Redesigning a minibinder against a bacterial carrier domain

The binder covered a mostly helical face of a bacterial carrier domain-containing protein, where acidic side chains lay among hydrophobic ones. All structures and effects described here came from computational prediction and may not reflect real binding.

Target sequence: MTDAQKTAALEIMDLFKQAIWEVDQKQLDDLELNHQISSLGIDSVAMLEVIGFLEDELEIHLPDEMLANVKTVGDLAMAVSKVRAAA

Starting binder, 92 residues: SLRAELARLEGLREVARSALYAFMNPGSDVDEIVDAFRREFAGDLDARTRELIRRLEAAREERERRALLGDILAYNVRRVHRRMLAVRRALQ

Folding the sequences together gives this model.
């Protein structure tokens, strides 16, 4: 992973934490890229809003098929990076 | 006012979220959910939502009806939340 890729992933993780706080008022202090999104205590309705926050902040669209393959925070960061690179 | 609009959107967010939770319950009634949603959202149905509701009302198969309702609710949960955050930012 290049320095640029690592920096982008950490930026996306910070936005993900911000989104969760905005949607659910949940503060995630020790989030790591290898953490499972399913273990964060966020239900599917809240997750819809979190994804919408990311799409709005980054001016991207994340297709449902791409999101279906996302399991960890790092997977989400990579999906976002792929969509941003394709623009 | 932006403050009044924020309060209205916060209410609509809770309506949309509640409808989606109700939809996720096994055996939930499609007609009851869409009727309540339409009633609560009356002034805020956009063109896409109106079209999806029209298709739901015309659909004959329950499987298609549920798929359309799921689309309506997920779309509106995201739409209302985005609008709410935009207004909140404008107030800051």
């Amino acid at each position: 992973m290049t320095d640029a890729q690592k920096t982008a992933a950490l930026e996306i993780m910070d936005l993900f934490k911000q989104a969760i706080w905005e949607v659910d008022q949940k503060q995630l202090d020790d989030l790591e890229l290898n953490h499972q999104i399913s273990s964060l205590g966020i239900d599917s309705v809240a997750m819809l809003e979190v994804i919408g926050f990311l799409e709005d902040e980054l001016e991207i669209h994340l297709p449902d098929e791409m999101l279906a393959n996302v399991k960890t925070v790092g997977d989400l960061a990579m999906a976002v990076s792929k969509v941003r690179a394709a623009a | 006012s932006l403050r009044a609009e924020l309060a209205r959107l916060e209410g609509l967010r809770e309506v949309a979220r509640s409808a989606l939770y109700a939809f996720m319950n096994p055996g939930s009634d499609v007609d009851e959910i869409v009727d309540a949603f339409r009633r609560e959202f009356a002034g805020d149905l956009d063109a896409r939502t109106r079209e999806l509701i029209r298709r739901l009302e015309a659909a004959r198969e329950e499987r298609e009806r549920r798929a359309l309702l799921g689309d309506i609710l997920a779309y509106n949960v995201r739409r209302v939340h985005r609008r709410m955050l935009a207004v909140r930012r404008a107030l800051q």

At the start, the binder's first helix lay against the target's V23, D43, V45 and E49. Its fourth helix ran over the target's L48, E49 and F53, with arginines reaching the surrounding acids. Every swap below was made in the binder, on the best design so far.

Trial 1. All told, the R17I, R78L and L85I variant was predicted to bind the target far more weakly than the starting design. Binder R17 had rested on target V45 and formed a salt bridge with E49, binder R78 had bridged to target E55, and binder L85 had touched target F53. The variant could not be placed reliably, so its contacts were unknown. Removing positive charge opposite an acidic surface was a plausible cause, and the starting design stayed.

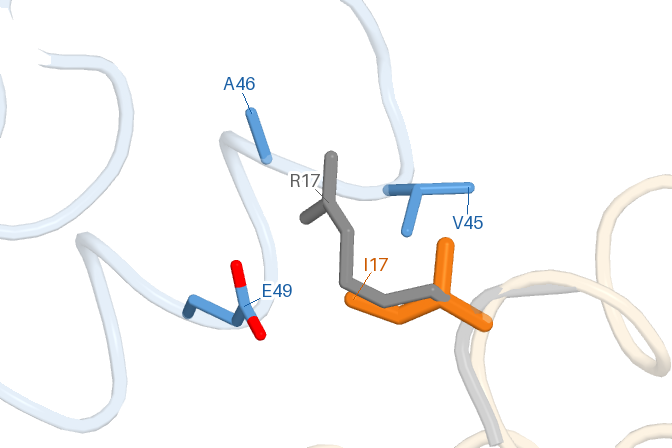
R17I, laid onto the earlier pose near target V45, A46 and E49, with the old side chain gray, the new one orange and target residues blue. In every panel, a dashed line is a polar contact in that particular model; the text follows the consensus of the predictions, so the two can differ.

Trial 2. The variant with A74R and H81F was predicted to associate more readily with the target. Binder A74 had only grazed target L48, whereas the longer arginine lay against it. Binder H81 had touched target E49, and phenylalanine extended that contact to E22 and V23. Binder V77 also reached target L48, although binder R89 lost its salt bridge to target D56. Fuller packing probably outweighed that loss. Both swaps were carried forward, with the credit undivided.

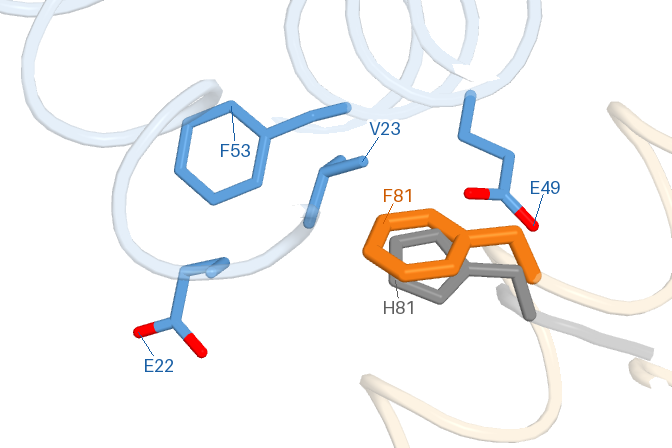
H81F beside target E22, V23, E49 and F53.

Trial 3. With the best design so far as the baseline, R78E kept predicted affinity about level. In that design, binder R78 had formed a salt bridge with target D64 and a hydrogen bond to the backbone of L62. Glutamate gave these up and sat near the like charge of target E55, though it still touched L48. Tolerance of a charge reversal suggested that the arginine's polar contacts were worth little overall. The swap was not kept.

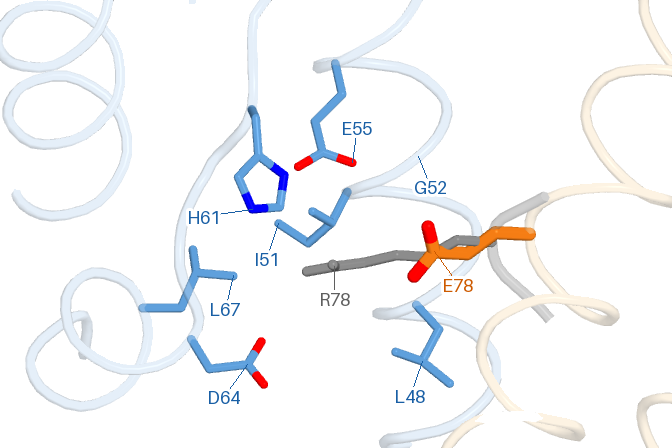
R78E among target L48, E55 and D64.

Trial 4. With V87I, predicted binding came out stronger. Neither valine nor isoleucine at this position on the binder's fourth helix made lasting contact with the target, so the interface did not explain the gain. The extra carbon may have improved packing within the binder, but that was only a guess. V87I was carried forward.

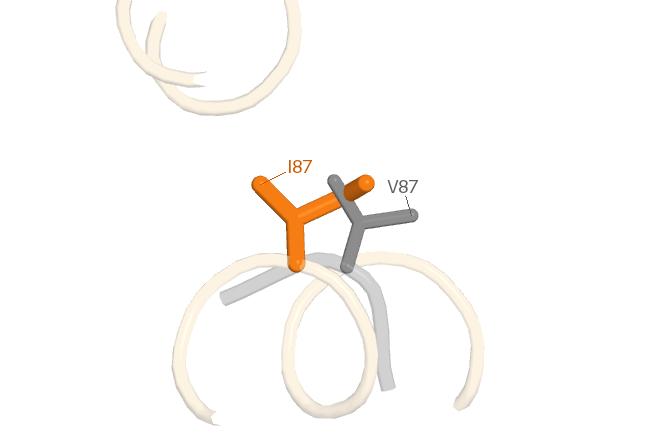
V87I, with no target residue close enough to draw.

Trial 5. R13T, R17T and L85Y together were expected to weaken binding greatly. Binder R13 and R17 had each formed a salt bridge with target E49, and R13 had hydrogen bonded to the backbone of target V23. The short, neutral threonines lost these bonds: T13 merely brushed target E49, and T17 kept only V45. Binder Y85 held target F53 but lost E22. New polar contacts from binder R78 did not compensate. Leaving target E49 without its partners was the likeliest cause, and the set was dropped.

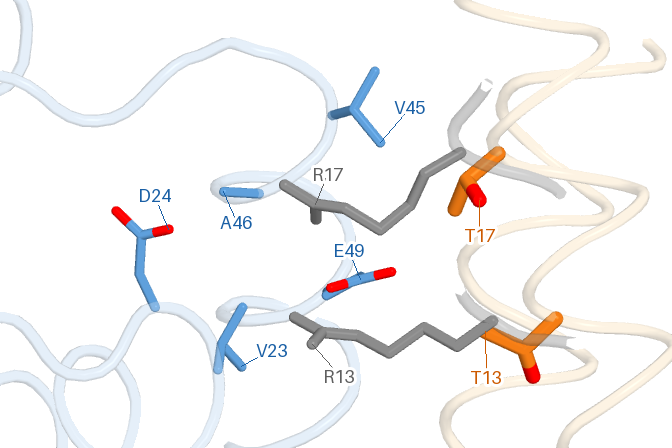
R17T and R13T near target V23, V45 and E49.

Trial 6. It seemed that L20Y, V77K and F81H left predicted affinity much lower. Binder L20 had lain against target V45, binder V77 against target E49, and binder F81 against target E22, V23 and E49. No dependable pose emerged for the variant. Lysine might look like a natural partner for glutamate, but tightly packed positions often have little room for a longer or more polar side chain. The blame could not be assigned, and none of the swaps was kept.

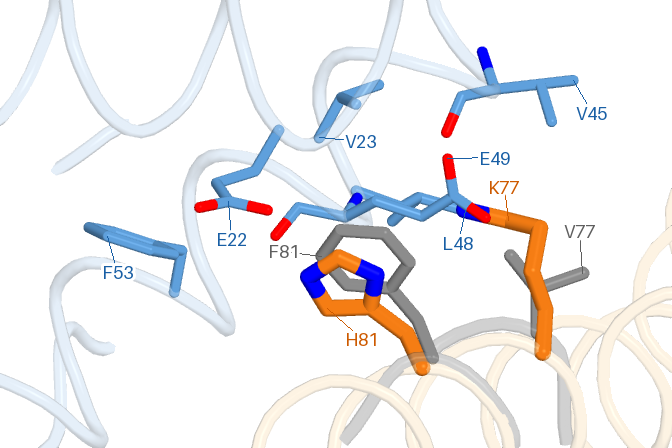
F81H and V77K, laid onto the earlier pose near target V23, V45, L48 and E49.

Trial 7. Overall, the M24E, G70F and R78H variant bound more strongly in the prediction. Binder M24 had skimmed target S44 and V45, and glutamate now hydrogen bonded to S44. Binder G70 had made no stable contact, whereas phenylalanine lay across target L48 and D64. At binder position 78, histidine exchanged the arginine's contacts with target L48 and E55 for a place against G52, hydrogen bonding to its backbone and to D56. Glycine has no side chain, which probably let the ring approach closely. The pose shifted, and binder R17 moved its salt bridge from target E49 to D43. All three swaps were carried forward.

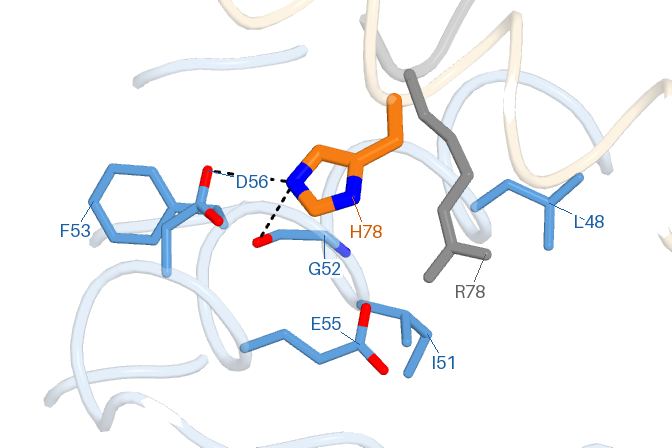
R78H beside target L48, G52, E55 and D56.

Trial 8. The variant with R13E and F81T was predicted to associate far less readily. Binder R13 had lain along target V45 and paired with E49, while binder F81 had covered target V23, E49 and F53. The variant had no trustworthy pose. Glutamate would be expected to repel target E49, and threonine was probably too small to replace the ring. Either could have done the damage, and both were discarded.

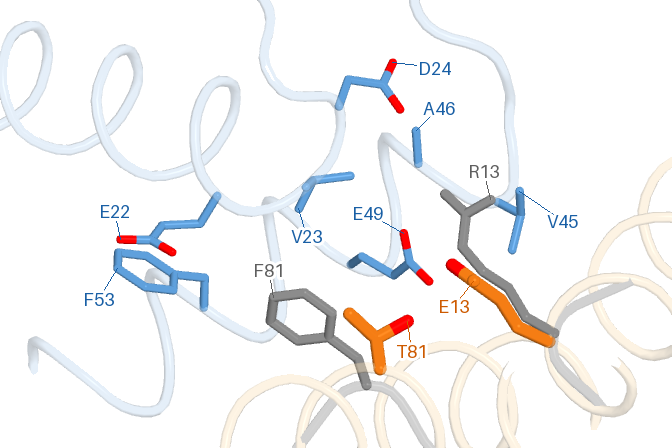
R13E and F81T, laid onto the earlier pose near target V23, V45, E49 and F53.

Trial 9. Against the best design so far, E32D, D71K and R83K held predicted affinity near baseline. Binder positions 32 and 83 made no lasting target contact before or after. Binder D71 had sat near the like charge of target D64, and lysine turned this into a salt bridge. That looked favorable, but charge pairs at the edge of an interface are often screened by water, which might explain the lack of gain. The swaps were not kept.

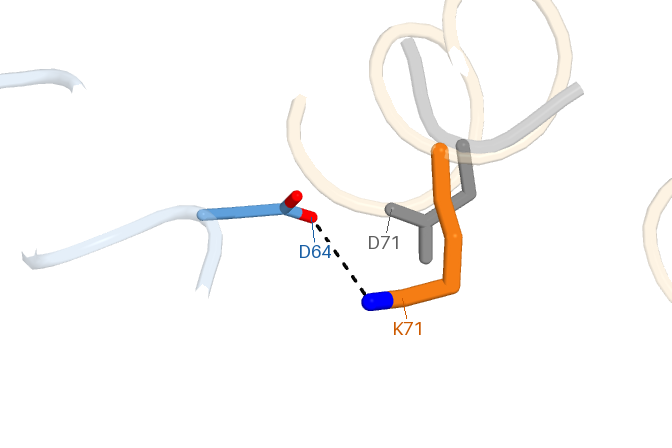
D71K next to target D64.

Trial 10. With R74A, H78R and R82Q, modelled binding came out weaker. By now, binder R74 lay against target L48 and L67, bridged to E55 and D64, and hydrogen bonded to the backbone of L62. Alanine retained only the L48 contact. Arginine at binder position 78 left target G52 and D56 for L48, while binder Q82 traded a salt bridge with target D56 for contact with G52. The pose shifted, returning binder R17 to target E49. The lost R74 network probably mattered, and the set was dropped.

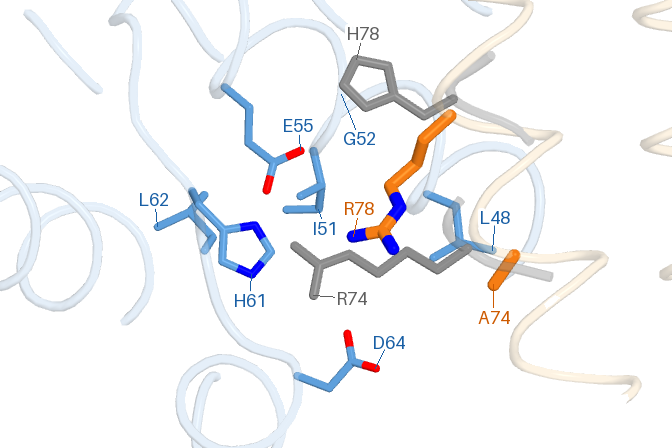
R74A and H78R near target L48, G52, E55, L62 and D64.

Trial 11. H78M and F81D were expected to weaken binding. Methionine touched target E49 and G52 but lacked the histidine's hydrogen bonds to G52 and D56. Aspartate gave up all of the phenylalanine's packing and put a negative charge beside target E49. The pose moved again. Lost packing and repulsion were both plausible costs, and neither swap was kept.

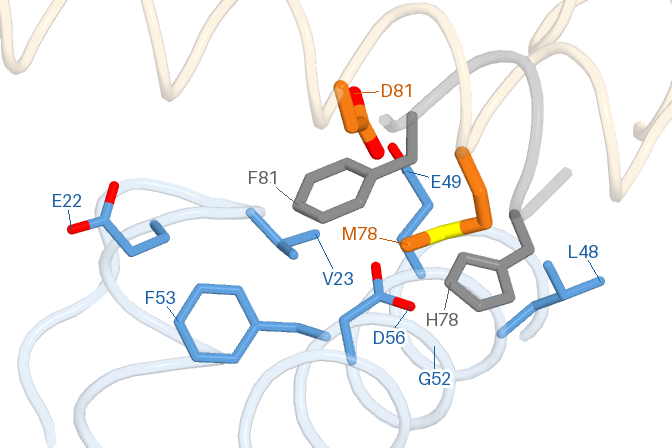
H78M and F81D near target V23, E49, G52, F53 and D56.

Trial 12. It appeared that V77I, L85F and R88V left predicted affinity about where it was. Binder I77 touched target V45, L48 and E49, just as valine had. Binder F85 kept target F53 and added E22, while binder V88 lost the arginine's faint contact with that glutamate. Positions 77 and 85 seemed to accept somewhat larger hydrophobic groups without clear benefit. The best design so far was unchanged.

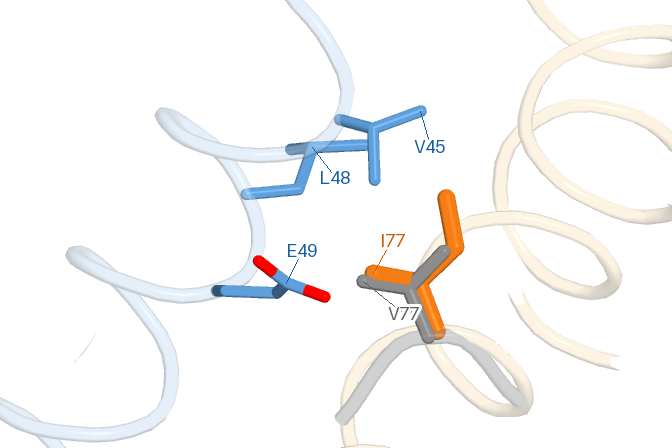
V77I against target V45, L48 and E49.

Trial 13. All told, the R74Y, H78Y and F81H variant was computed to bind far more weakly. The swaps removed the binder's arginine from target E55 and D64, its histidine from target G52 and D56, and its phenylalanine from target V23 and F53. No credible pose showed what the new side chains did. Tyrosine cannot supply arginine's charge and might have crowded the histidine's site, but the causes could not be separated. The set was discarded.

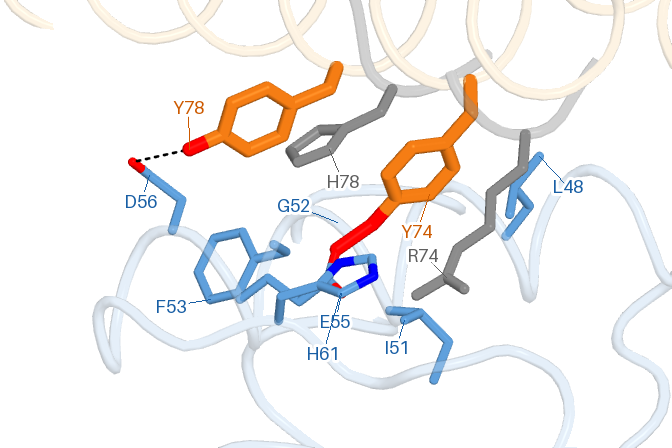
R74Y and H78Y, laid onto the earlier pose near target L48, G52, E55 and D56.

Trial 14. The F81I variant was predicted to associate far less readily with the target. Isoleucine still touched target E49 but lost V23 and F53, and the pose shifted, taking binder R13 off target V45. As a lone swap, this tied the loss to binder position 81. Hydrophobicity alone was evidently insufficient, and the reach and flat face of the ring probably mattered. F81 stayed.

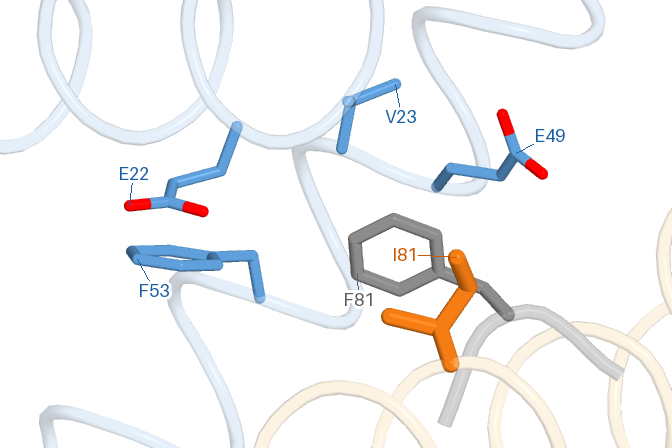
F81I near target E22, V23, E49 and F53.

Trial 15. Relative to the best design so far, F70I lowered predicted affinity. Binder F70 had lain over target L48 and D64, whereas isoleucine made no lasting contact. The shorter, branched side chain apparently could not span the gap. This suggested that the ring had supplied part of the gain in trial 7, and F70 was retained.

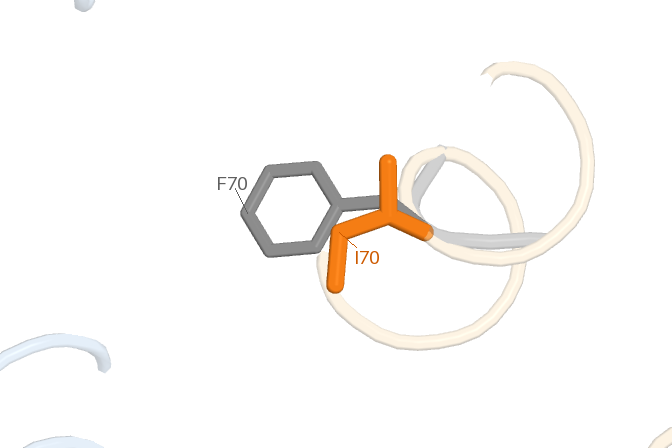
F70I, with the old binder laid onto the new pose and no target residue close enough to draw.

Trial 16. With A22Q, predicted binding came out about equal to that of the best design so far. Although this position lay on the binder's first helix, neither alanine nor glutamine engaged the target steadily, which fitted the lack of effect. The swap was not kept.

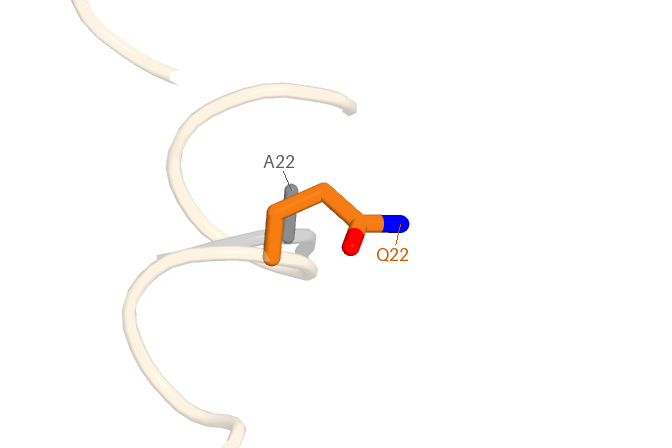
A22Q, with no target residue near enough to draw.

Trial 17. V34L, R74A and H78R were expected to weaken binding. Position 34, on the binder's second helix, made no stable target contact with either side chain. Binder A74 only grazed target L48, losing the arginine's polar network. Binder R78 bridged to target E55 but gave up G52 and D56, and the pose shifted. The echo of trial 10 pointed to the shared swaps at 74 and 78, without separating them. None was kept.

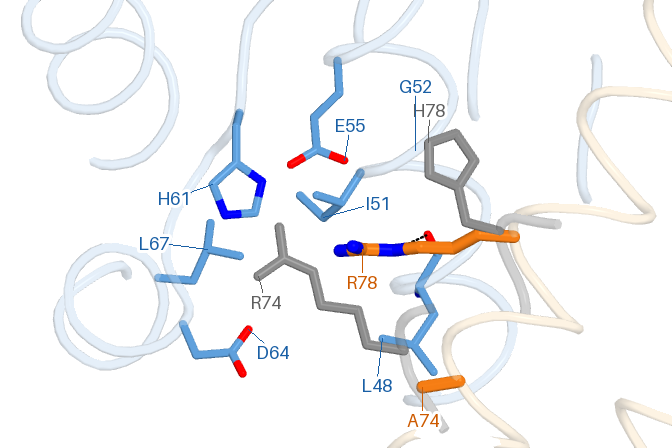
R74A and H78R among target L48, G52, E55, D64 and L67.

Trial 18. It seemed that H78L and F81N left predicted affinity lower. Leucine rested on target L48 and G52 but could not make the histidine's hydrogen bonds. Asparagine hydrogen bonded to target E49 in place of the phenylalanine's broad packing. The pose shifted, and binder R13 lost its salt bridge with target E49. A new hydrogen bond apparently could not repay these losses, and both swaps were dropped.

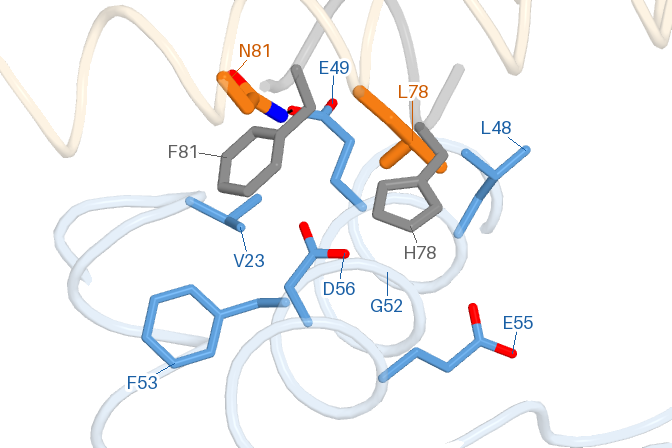
H78L and F81N near target V23, L48, E49, G52 and F53.

The best design overall came from trial 7 and carried M24E, G70F, A74R, R78H, H81F and V87I. It was predicted, with a confidently modelled interface, to bind far more strongly than the starting design.

Final binder: SLRAELARLEGLREVARSALYAFENPGSDVDEIVDAFRREFAGDLDARTRELIRRLEAAREERERRALLFDILRYNVHRVFRRMLAIRRALQ

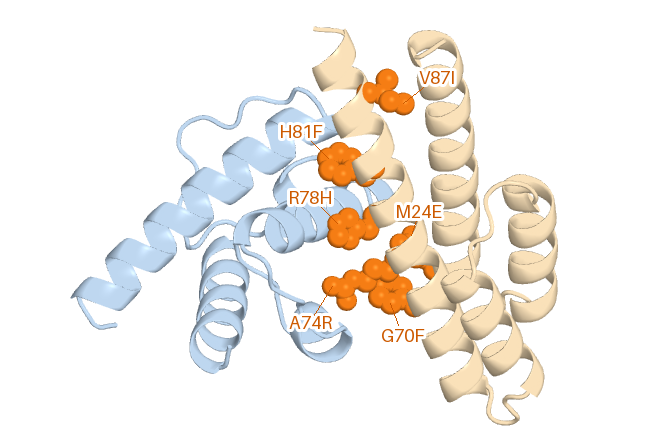
The whole final complex, with the target pale blue, the binder pale orange and side chains that differ from the start as orange spheres.

For this target, the predictions favored close packing on a hydrophobic patch, with polar partners for the acids around it. The clearest preferences were for phenylalanine at binder position 81, over target V23, E49 and F53, and at binder position 70, over target L48 and D64. Isoleucine was an inadequate substitute at either. Hydrophobic side chains at binder positions 20, 77 and 85 completed the packing on target V45, L48 and F53.

With evidence only from combined swaps, the predictions also favored binder arginines at 13 and 17, facing target E49 and D43, and at 74, reaching target E55 and D64. The same caution applied to binder H78 against target G52 and D56, and to binder E24 beside target S44. Binder I87 was favored for reasons the contacts did not reveal.

The predictions argued against small or polar replacements for binder F81, against stripping away those arginines, and against new negative charge beside target E49. They gave no sign that every acid needed a partner, since neither adding a salt bridge from binder position 71 nor removing one from position 78 made a clear difference.